The starting design was a 122-residue nanobody (VHH) modelled against carbon monoxide dehydrogenase from Ornithinimicrobiaceae. The target sequence may represent one domain of that protein.

Target sequence: MSPQHEVRVQRRVEAPAGAVWEVITDLERAQERLSQVTDLHVITPGPYAIGTGWRETRRMMGASDTQEIWVVDNDPERRTETEARSGNTTYRTVLTLEPLAESDATLLTVHFSASTPDPRALQRLALRVVGPLGLKLTEKALRTELDDIAAAAEGLHAR

Starting nanobody: EVQLVESGGRLVRTGGSLRLSCAASGFTRSDYRIGWFRQAPGKEREVVAAILWNSGSTWHADSVKGRFTISRDNAKNTVYLQMNSLKPEDTAVYYCAAQELRSNVPEEYSYWGQGTQVTVSS

A model of the two together, with the target as the first chain:
């Protein structure tokens, strides 16, 4: 079954795809660059690739949550897909990078979705993620994430 | 089943060079991340360098960048660690380890060699 509850946010980044990719994949500096990340531990050292995993703690709206996240698909400088699990819920995040013609800019897009094998729990999850309040909170968190990535990538590119 | 056998560890002087070899067998059609780790007496094991088997992409820890180079020879199923400008603090047992890359769960390095001793004298 496909996830039926997706949130999509985009941000133009004034940096080339290589710089954006470096920020996304440099897990050792994620805590410095991503304002919502309060702690991060890399589980699988080495080049960022399928099977790379880490544990991160995020603070959002006064609450903290710790998740294990891993790379399930990866196309360098173009696309990376990660999963996280919390209880019976699987969260999937896809980041795509599209170079913008005649510029040093990149269109950064995040697709976020959540799913669960229990059909009744799936309906409750949908209301939490894409219901009026949940959607607003999710979009805000994702926009903050893309803004942080953009600021870091633009900082690398300027220097 | 994946098996890894290290070789090449020995005593060398400060400033010297040494190449370690890791002979691998039993790889499936999957891609693998192969790494060199080291453990000095009284310290925790640490990653030194890693390589993706299919693409050849490499990664080196900051403590060895510019001095150590990981490489592979697909025809011989062997991964190498070239160590130059060796220092006494590089003294450790060096381990070759491998991780099968899969898309559904995080996996730690799960296949390990027996280790090879490198000693750097002043």
């Amino acid at each position: 079954m496909s996830p039926q509850h997706e949130v999509r946010v985009q941000r133009r980044v004034e940096a080339p795809a290589g710089a954006v990719w470096e920020v996304i994949t440099d897990l050792e500096r994620a805590q410095e660059r991503l304002s919502q990340v309060t702690d991060l531990h890399v589980i699988t050292p080495g080049p960022y690739a399928i099977g790379t995993g880490w544990r991160e703690t995020r603070r959002m709206m006064g609450a903290s949550d710790t998740q294990e996240i891993w790379v399930v698909d990866n196309d360098p400088e173009r696309r990376t897909e990660t999963e996280a699990r919390s209880g019976n819920t699987t969260y999937r995040t896809v980041l795509t990078l599209e170079p913008l013609a005649e510029s040093d800019a990149t269109l950064l897009t995040v697709h976020f979705s959540a799913s669960t094998p229990d059909p009744r729990a799936l309906q409750r999850l949908a209301l939490r993620v894409v219901g009026p309040l949940g959607l607003k909170l999710t979009e805000k968190a994702l926009r903050t994430e893309l803004d942080d990535i953009a600021a870091a990538a633009e900082g690398l590119h300027a220097r | 089943e994946v098996q890894l056998v290290e070789s090449g560890g020995r005593l060398v002087r400060t400033g010297g060079s040494l190449r370690l070899s890791c002979a691998a067998s039993g790889f499936t059609r999957s891609d693998y991340r192969i790494g060199w780790f080291r453990q000095a007496p009284g310290k925790e094991r640490e990653v030194v360098a890693a390589i993706l088997w299919n693409s050849g992409s490499t990664w080196h820890a900051d403590s060895v960048k510019g001095r150590f180079t990981i490489s592979r020879d697909n025809a011989k199923n062997t991964v190498y660690l070239q160590m130059n400008s060796l220092k006494p603090e590089d003294t450790a047992v060096y381990y070759c380890a491998a991780q099968e890359l899969r898309s559904n769960v995080p996996e730690e390095y799960s296949y390990w060699g027996q280790g090879t001793q490198v000693t750097v004298s002043s």

All structures and shifts in binding described here were computed, and none was checked by experiment. Residues are numbered sequentially along each chain, not by an antibody scheme.

The nanobody sat over a target loop running from Ile43 to Ile50. Arg33, in its CDR1, lay against target Gly46 and Pro47 and hydrogen-bonded to Thr52 and the Pro47 backbone. Framework Val47 and the CDR2 residues Leu52 and Trp59 also lined this loop. From CDR3, Leu101, Glu108 and Tyr109 met the loop, while Gln99, Ser103 and Pro106 reached the target's strand residues Gly51, Val72 and Trp70, respectively. Each candidate was made from the best design so far, called the incumbent, and compared with it.

## Candidate 1: R33S

The R33S variant was predicted to bind far more weakly than the incumbent. Serine is probably too short to reach target Pro47 and Thr52 as arginine had, although the variant could not be placed reliably enough to read its contacts.

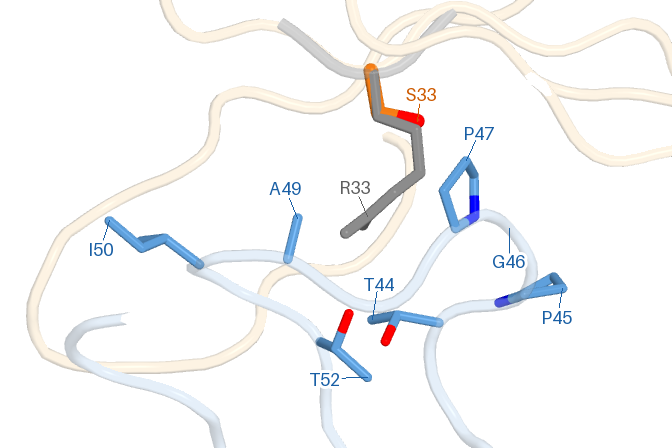
R33S overlaid on the incumbent's pose near target Pro47 and Thr52, with the old side chain gray, the new one orange and target residues blue. In every panel, a dashed line is a polar contact in that particular model; the text follows the consensus of the predictions, so the two can differ.

## Candidate 2: R33Q

R33Q left the incumbent as much the better predicted binder. Glutamine is longer than serine and can donate hydrogen bonds, yet it gave no dependable pose either. Polarity alone apparently could not replace arginine's reach and charged guanidinium group.

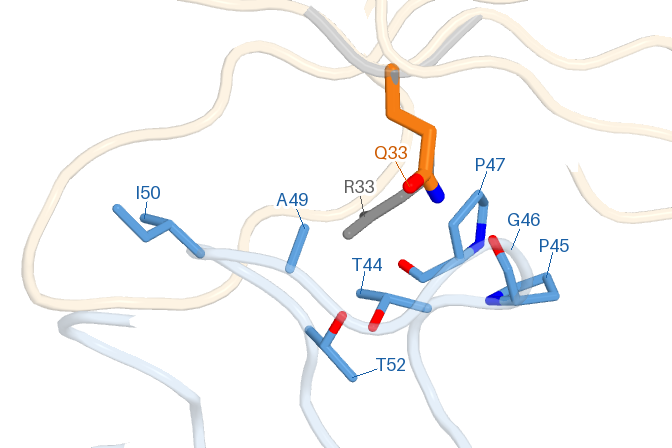
R33Q superimposed on the incumbent's pose beside target Gly46, Pro47 and Thr52.

## Candidate 3: Y109W

When Y109W was introduced, predicted binding declined. Binder Tyr109 had rested on target Pro45 and hydrogen-bonded to its backbone. The variant's placement was uncertain, but tryptophan's bulkier ring lacks the hydroxyl that probably made this bond. The starting design remained the incumbent.

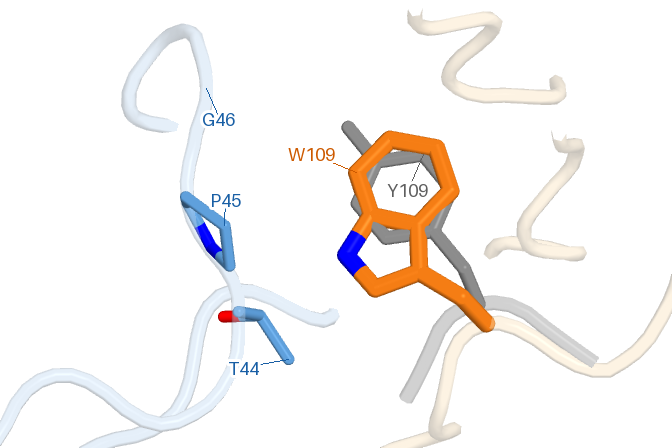
Y109W laid onto the incumbent's pose next to target Thr44, Pro45 and Gly46.

## Candidate 4: S103V

Against the incumbent, the S103V variant was predicted to bind more tightly. Binder Ser103 had packed against target Val72, whereas valine only grazed Val72 and Ile50, so the local contacts did not explain the gain. Elsewhere, binder Ser57, Trp59 and Tyr109 gained packing on target Pro47, Pro45 and Thr44, respectively, suggesting a closer fit around the loop. S103V was carried forward.

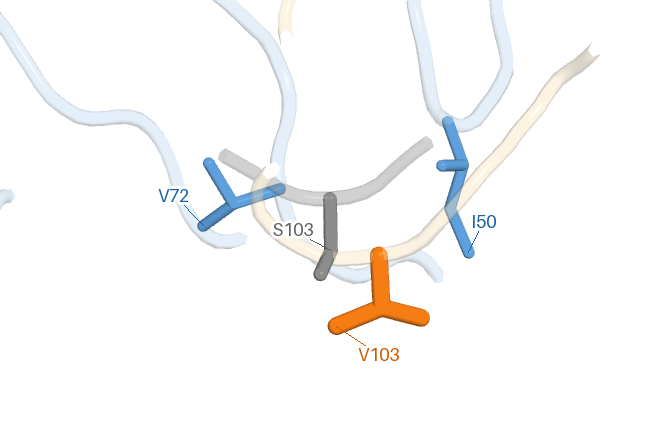
S103V with target Ile50 and Val72.

## Candidate 5: A50D

With A50D, the incumbent stayed far ahead in predicted binding. Ala50, in the binder's CDR2, had lightly touched target Pro45, Gly46 and Pro47. No trustworthy pose emerged for aspartate. A larger, charged side chain would plausibly crowd this stretch, which offers no positive partner.

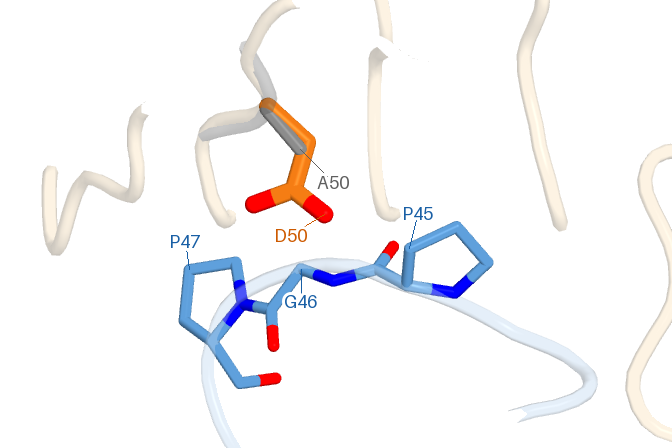
A50D overlaid on the incumbent's pose at target Pro45, Gly46 and Pro47.

## Candidate 6: R102W

Introducing R102W made computed binding fall sharply. Arg102, in CDR3, had only brushed target Ile50, and the variant had no reliable placement. So slight a contact does not account for the loss, though an effect on the shape of CDR3 is possible.

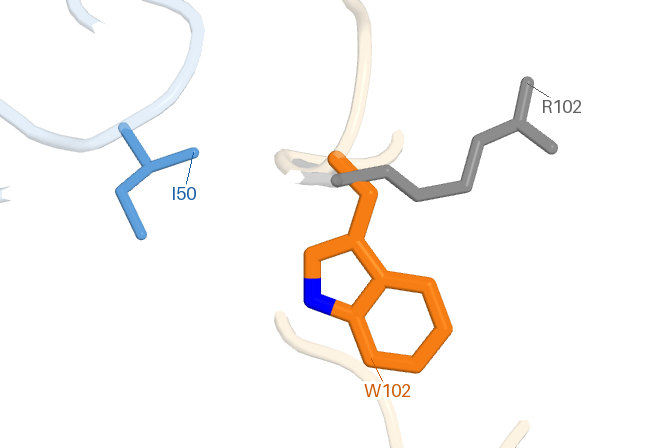
R102W superimposed on the incumbent's pose near target Ile50.

## Candidate 7: N104F

The N104F variant was expected to bind much more weakly than the incumbent. Asn104, in CDR3, had skimmed target Val72 and Glu83, while phenylalanine found no consistent contact. The ring may have suited this partly polar edge poorly, but the contacts leave the size of the loss unexplained.

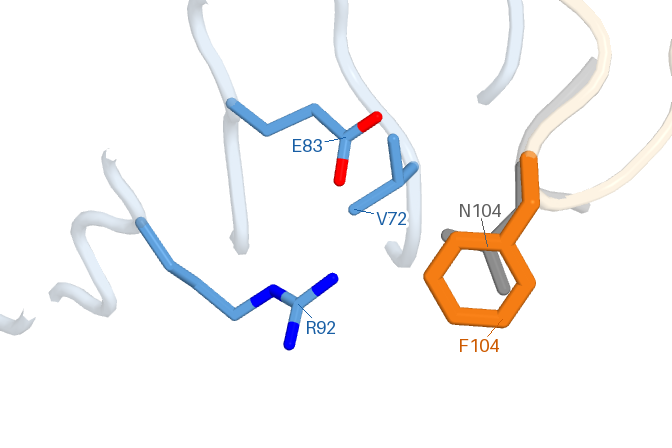
N104F with target Val72, Glu83 and Arg92.

## Candidate 8: R33G

R33G left the incumbent the stronger predicted binder by a wide margin. Glycine has no side chain to cover target Gly46 and Pro47 or reach Thr52, and no convincing pose was found. Added flexibility in CDR1 may have compounded the loss. The S103V design remained the incumbent.

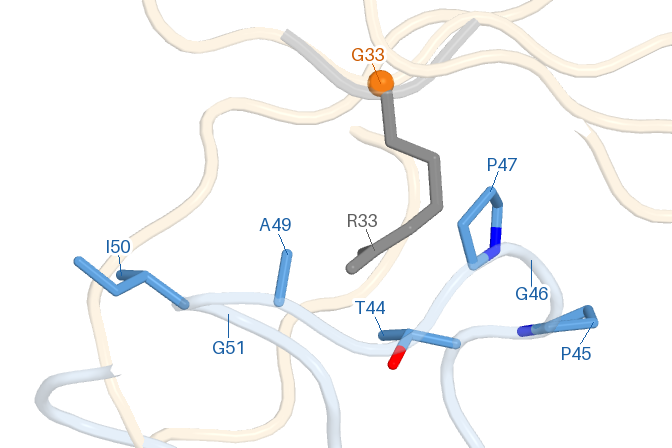
R33G laid onto the incumbent's pose beside target Gly46, Pro47 and Ala49.

## Candidate 9: P106R

When P106R entered CDR3, predicted binding improved. Both proline and arginine lay against target Trp70, so the gain came without a new partner. A long side chain may cover the indole ring better, or removing proline may have let the binder's backbone settle more comfortably. P106R was kept alongside S103V.

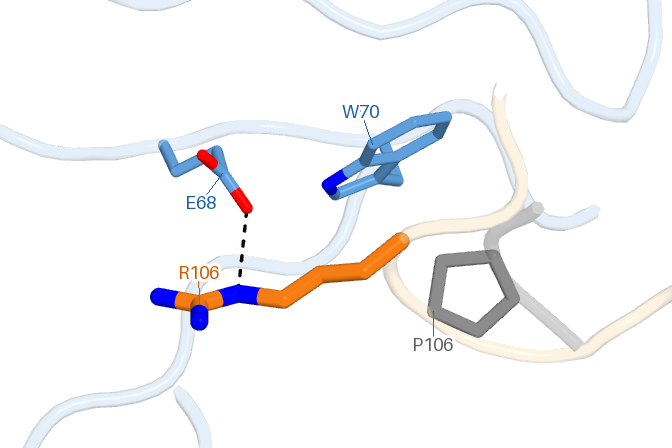
P106R with target Glu68 and Trp70.

## Candidate 10: V103S and E108G

The variant combining V103S and E108G was modelled as a tighter binder than the incumbent. Binder position 103 returned to serine, which sat against target Val72 as valine had in the latest incumbent. Binder Glu108 had packed against target Ile43, whereas glycine made only glancing contact with Ile43, Thr44 and Trp70.

Losing a charge or gaining backbone freedom might have helped CDR3, but neither change was tested alone in this background. Both were adopted, so the new incumbent differed from the start by P106R and E108G.

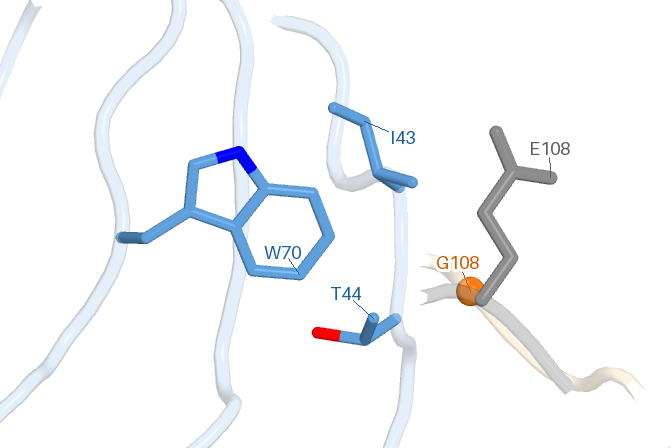
E108G with target Ile43, Thr44 and Trp70.

## Candidate 11: Y109F

After Y109F, the incumbent was still the better predicted binder. Phenylalanine lost tyrosine's hydrogen bond to the target Pro45 backbone and scarcely met Thr44 or Pro45. Binder Arg33 also lost its packing on target Gly46 and Pro47, as did binder Gln99 on Thr44. Together with Y109W, this suggested that the tyrosine hydroxyl helped hold the wider interface in register.

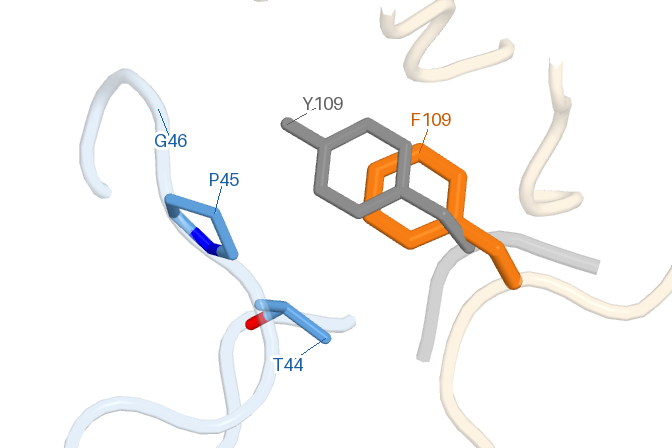
Y109F with target Thr44, Pro45 and Gly46.

## Candidate 12: R106W

With R106W introduced, predicted binding held roughly steady. In the current incumbent, binder Arg106 lay on target Trp70 and formed a salt bridge with Glu83, but also sat near the positive Arg85. Tryptophan spread across Trp70, Glu83, Ala84 and Arg85. Broader packing and relief from repulsion may have offset the lost salt bridge. Arg106 was retained.

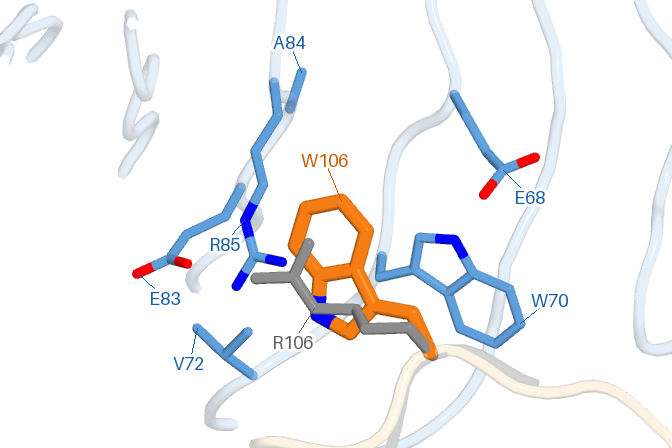
R106W with target Trp70, Glu83, Ala84 and Arg85.

## Candidate 13: A50P and G108S

The variant carrying A50P and G108S was predicted to bind far less tightly than the incumbent. Binder Ala50 and Gly108 had both touched the target only lightly, and the variant could not be positioned with confidence. Proline might have distorted the backbone at the start of CDR2, or serine might have restricted CDR3. Their effects could not be separated, and neither was kept.

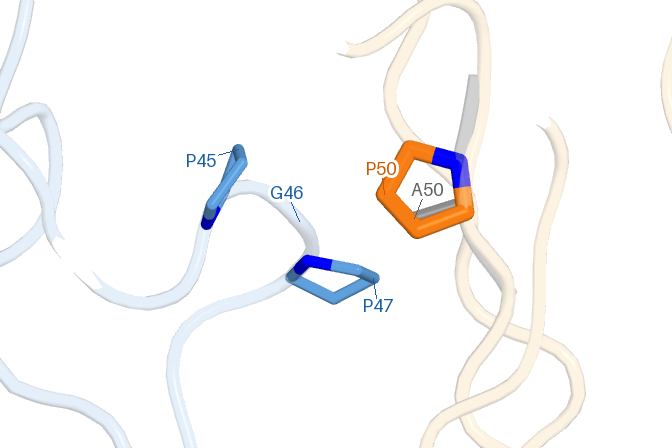
A50P overlaid on the incumbent's pose near target Pro45, Gly46 and Pro47.

## Candidate 14: R33F

R33F left the incumbent far superior in computed binding. Phenylalanine offers bulk, but its ring cannot reproduce arginine's hydrogen bonds to target Thr52 and the Pro47 backbone. Like the other replacements here, it yielded no reliable pose, suggesting that the site needed both length and hydrogen-bond donors.

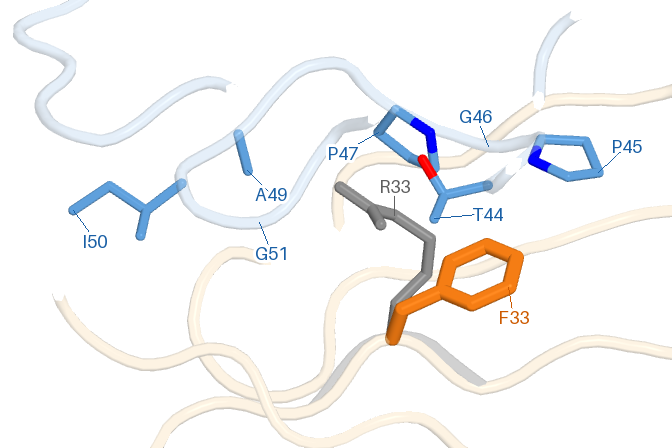
R33F superimposed on the incumbent's pose beside target Gly46, Pro47 and Ala49.

## Candidate 15: A50L and S57I

When A50L and S57I were made together in CDR2, predicted binding dropped steeply. Leucine pressed against target Pro45 and Gly46, which alanine had only grazed, and isoleucine kept serine's contact with Pro47. Binder Arg33 even gained a hydrogen bond to the target Pro45 backbone.

These contacts did not explain the loss. Crowding at binder position 50 would fit the aspartate and proline variants too, but S57I could also have been responsible. Both changes were dropped.

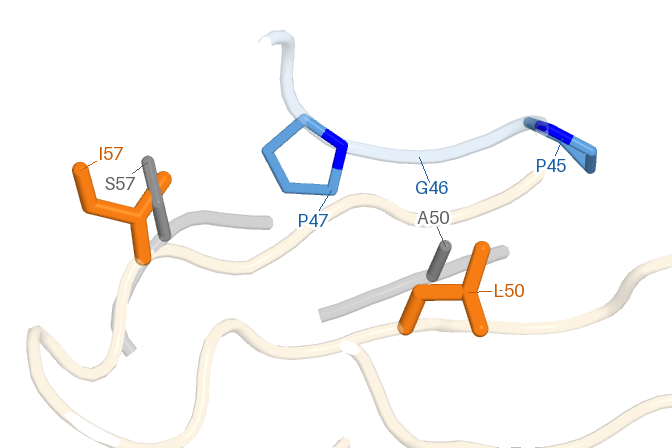
A50L and S57I with target Pro45, Gly46 and Pro47.

## Candidate 16: R106K

The R106K variant and the incumbent were predicted to bind about equally well. Lysine preserved the packing on target Trp70 and the salt bridge to Glu83. It also packed against Glu83 and avoided the close approach to Arg85, without an evident net benefit. The incumbent kept Arg106.

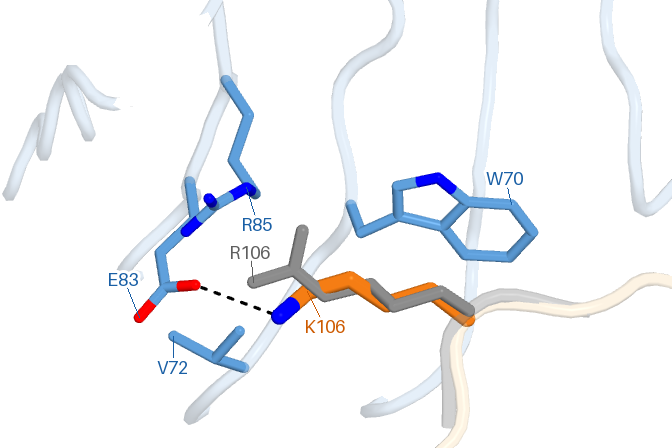
R106K with target Trp70, Val72, Glu83 and Arg85.

## The final design

Candidate 10 was the best design of the series. Carrying P106R and E108G, it was predicted to bind far better than the start, with moderate confidence in its modelled interface.

Final nanobody: EVQLVESGGRLVRTGGSLRLSCAASGFTRSDYRIGWFRQAPGKEREVVAAILWNSGSTWHADSVKGRFTISRDNAKNTVYLQMNSLKPEDTAVYYCAAQELRSNVREGYSYWGQGTQVTVSS

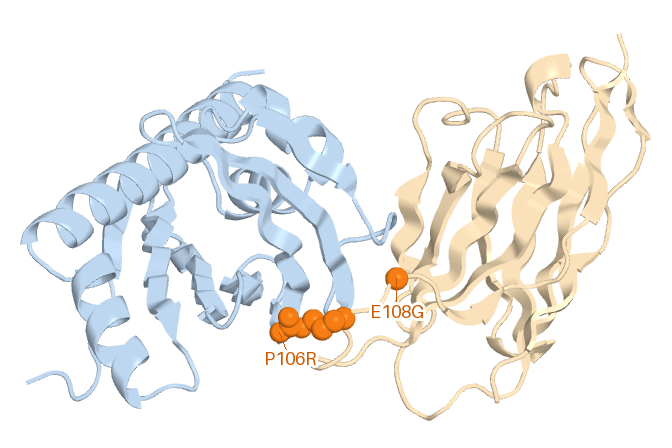
The whole final complex, with the target pale blue, the binder pale orange and the side chains that differ from the start as orange spheres.

## What the target wants from a binder

The predictions favored a binder that wrapped the target's Pro45, Gly46 and Pro47 and hydrogen-bonded to the backbone there. Binder Arg33 and Tyr109 carried those bonds. Small, neutral polar and aromatic replacements for the arginine all fared far worse, and neither phenylalanine nor tryptophan matched the tyrosine. Binder Phe37, Val47, Leu52, Ser57 and Trp59 supplied a largely nonpolar lining, and Gln99 bonded to the target Gly51 backbone, although none of these was changed on its own.

In CDR3, the predictions favored a long or broad side chain at position 106 against target Trp70. Arginine, lysine and tryptophan performed similarly, so positive charge appeared optional. Gly108 was favored in combination with Ser103, while valine at 103 had helped in the starting background.

The predictions argued against large aromatics at binder positions 102 and 104, and for keeping a small alanine at 50, although only aspartate was tested there alone. Light contact at these positions did not mean there was room for a larger side chain.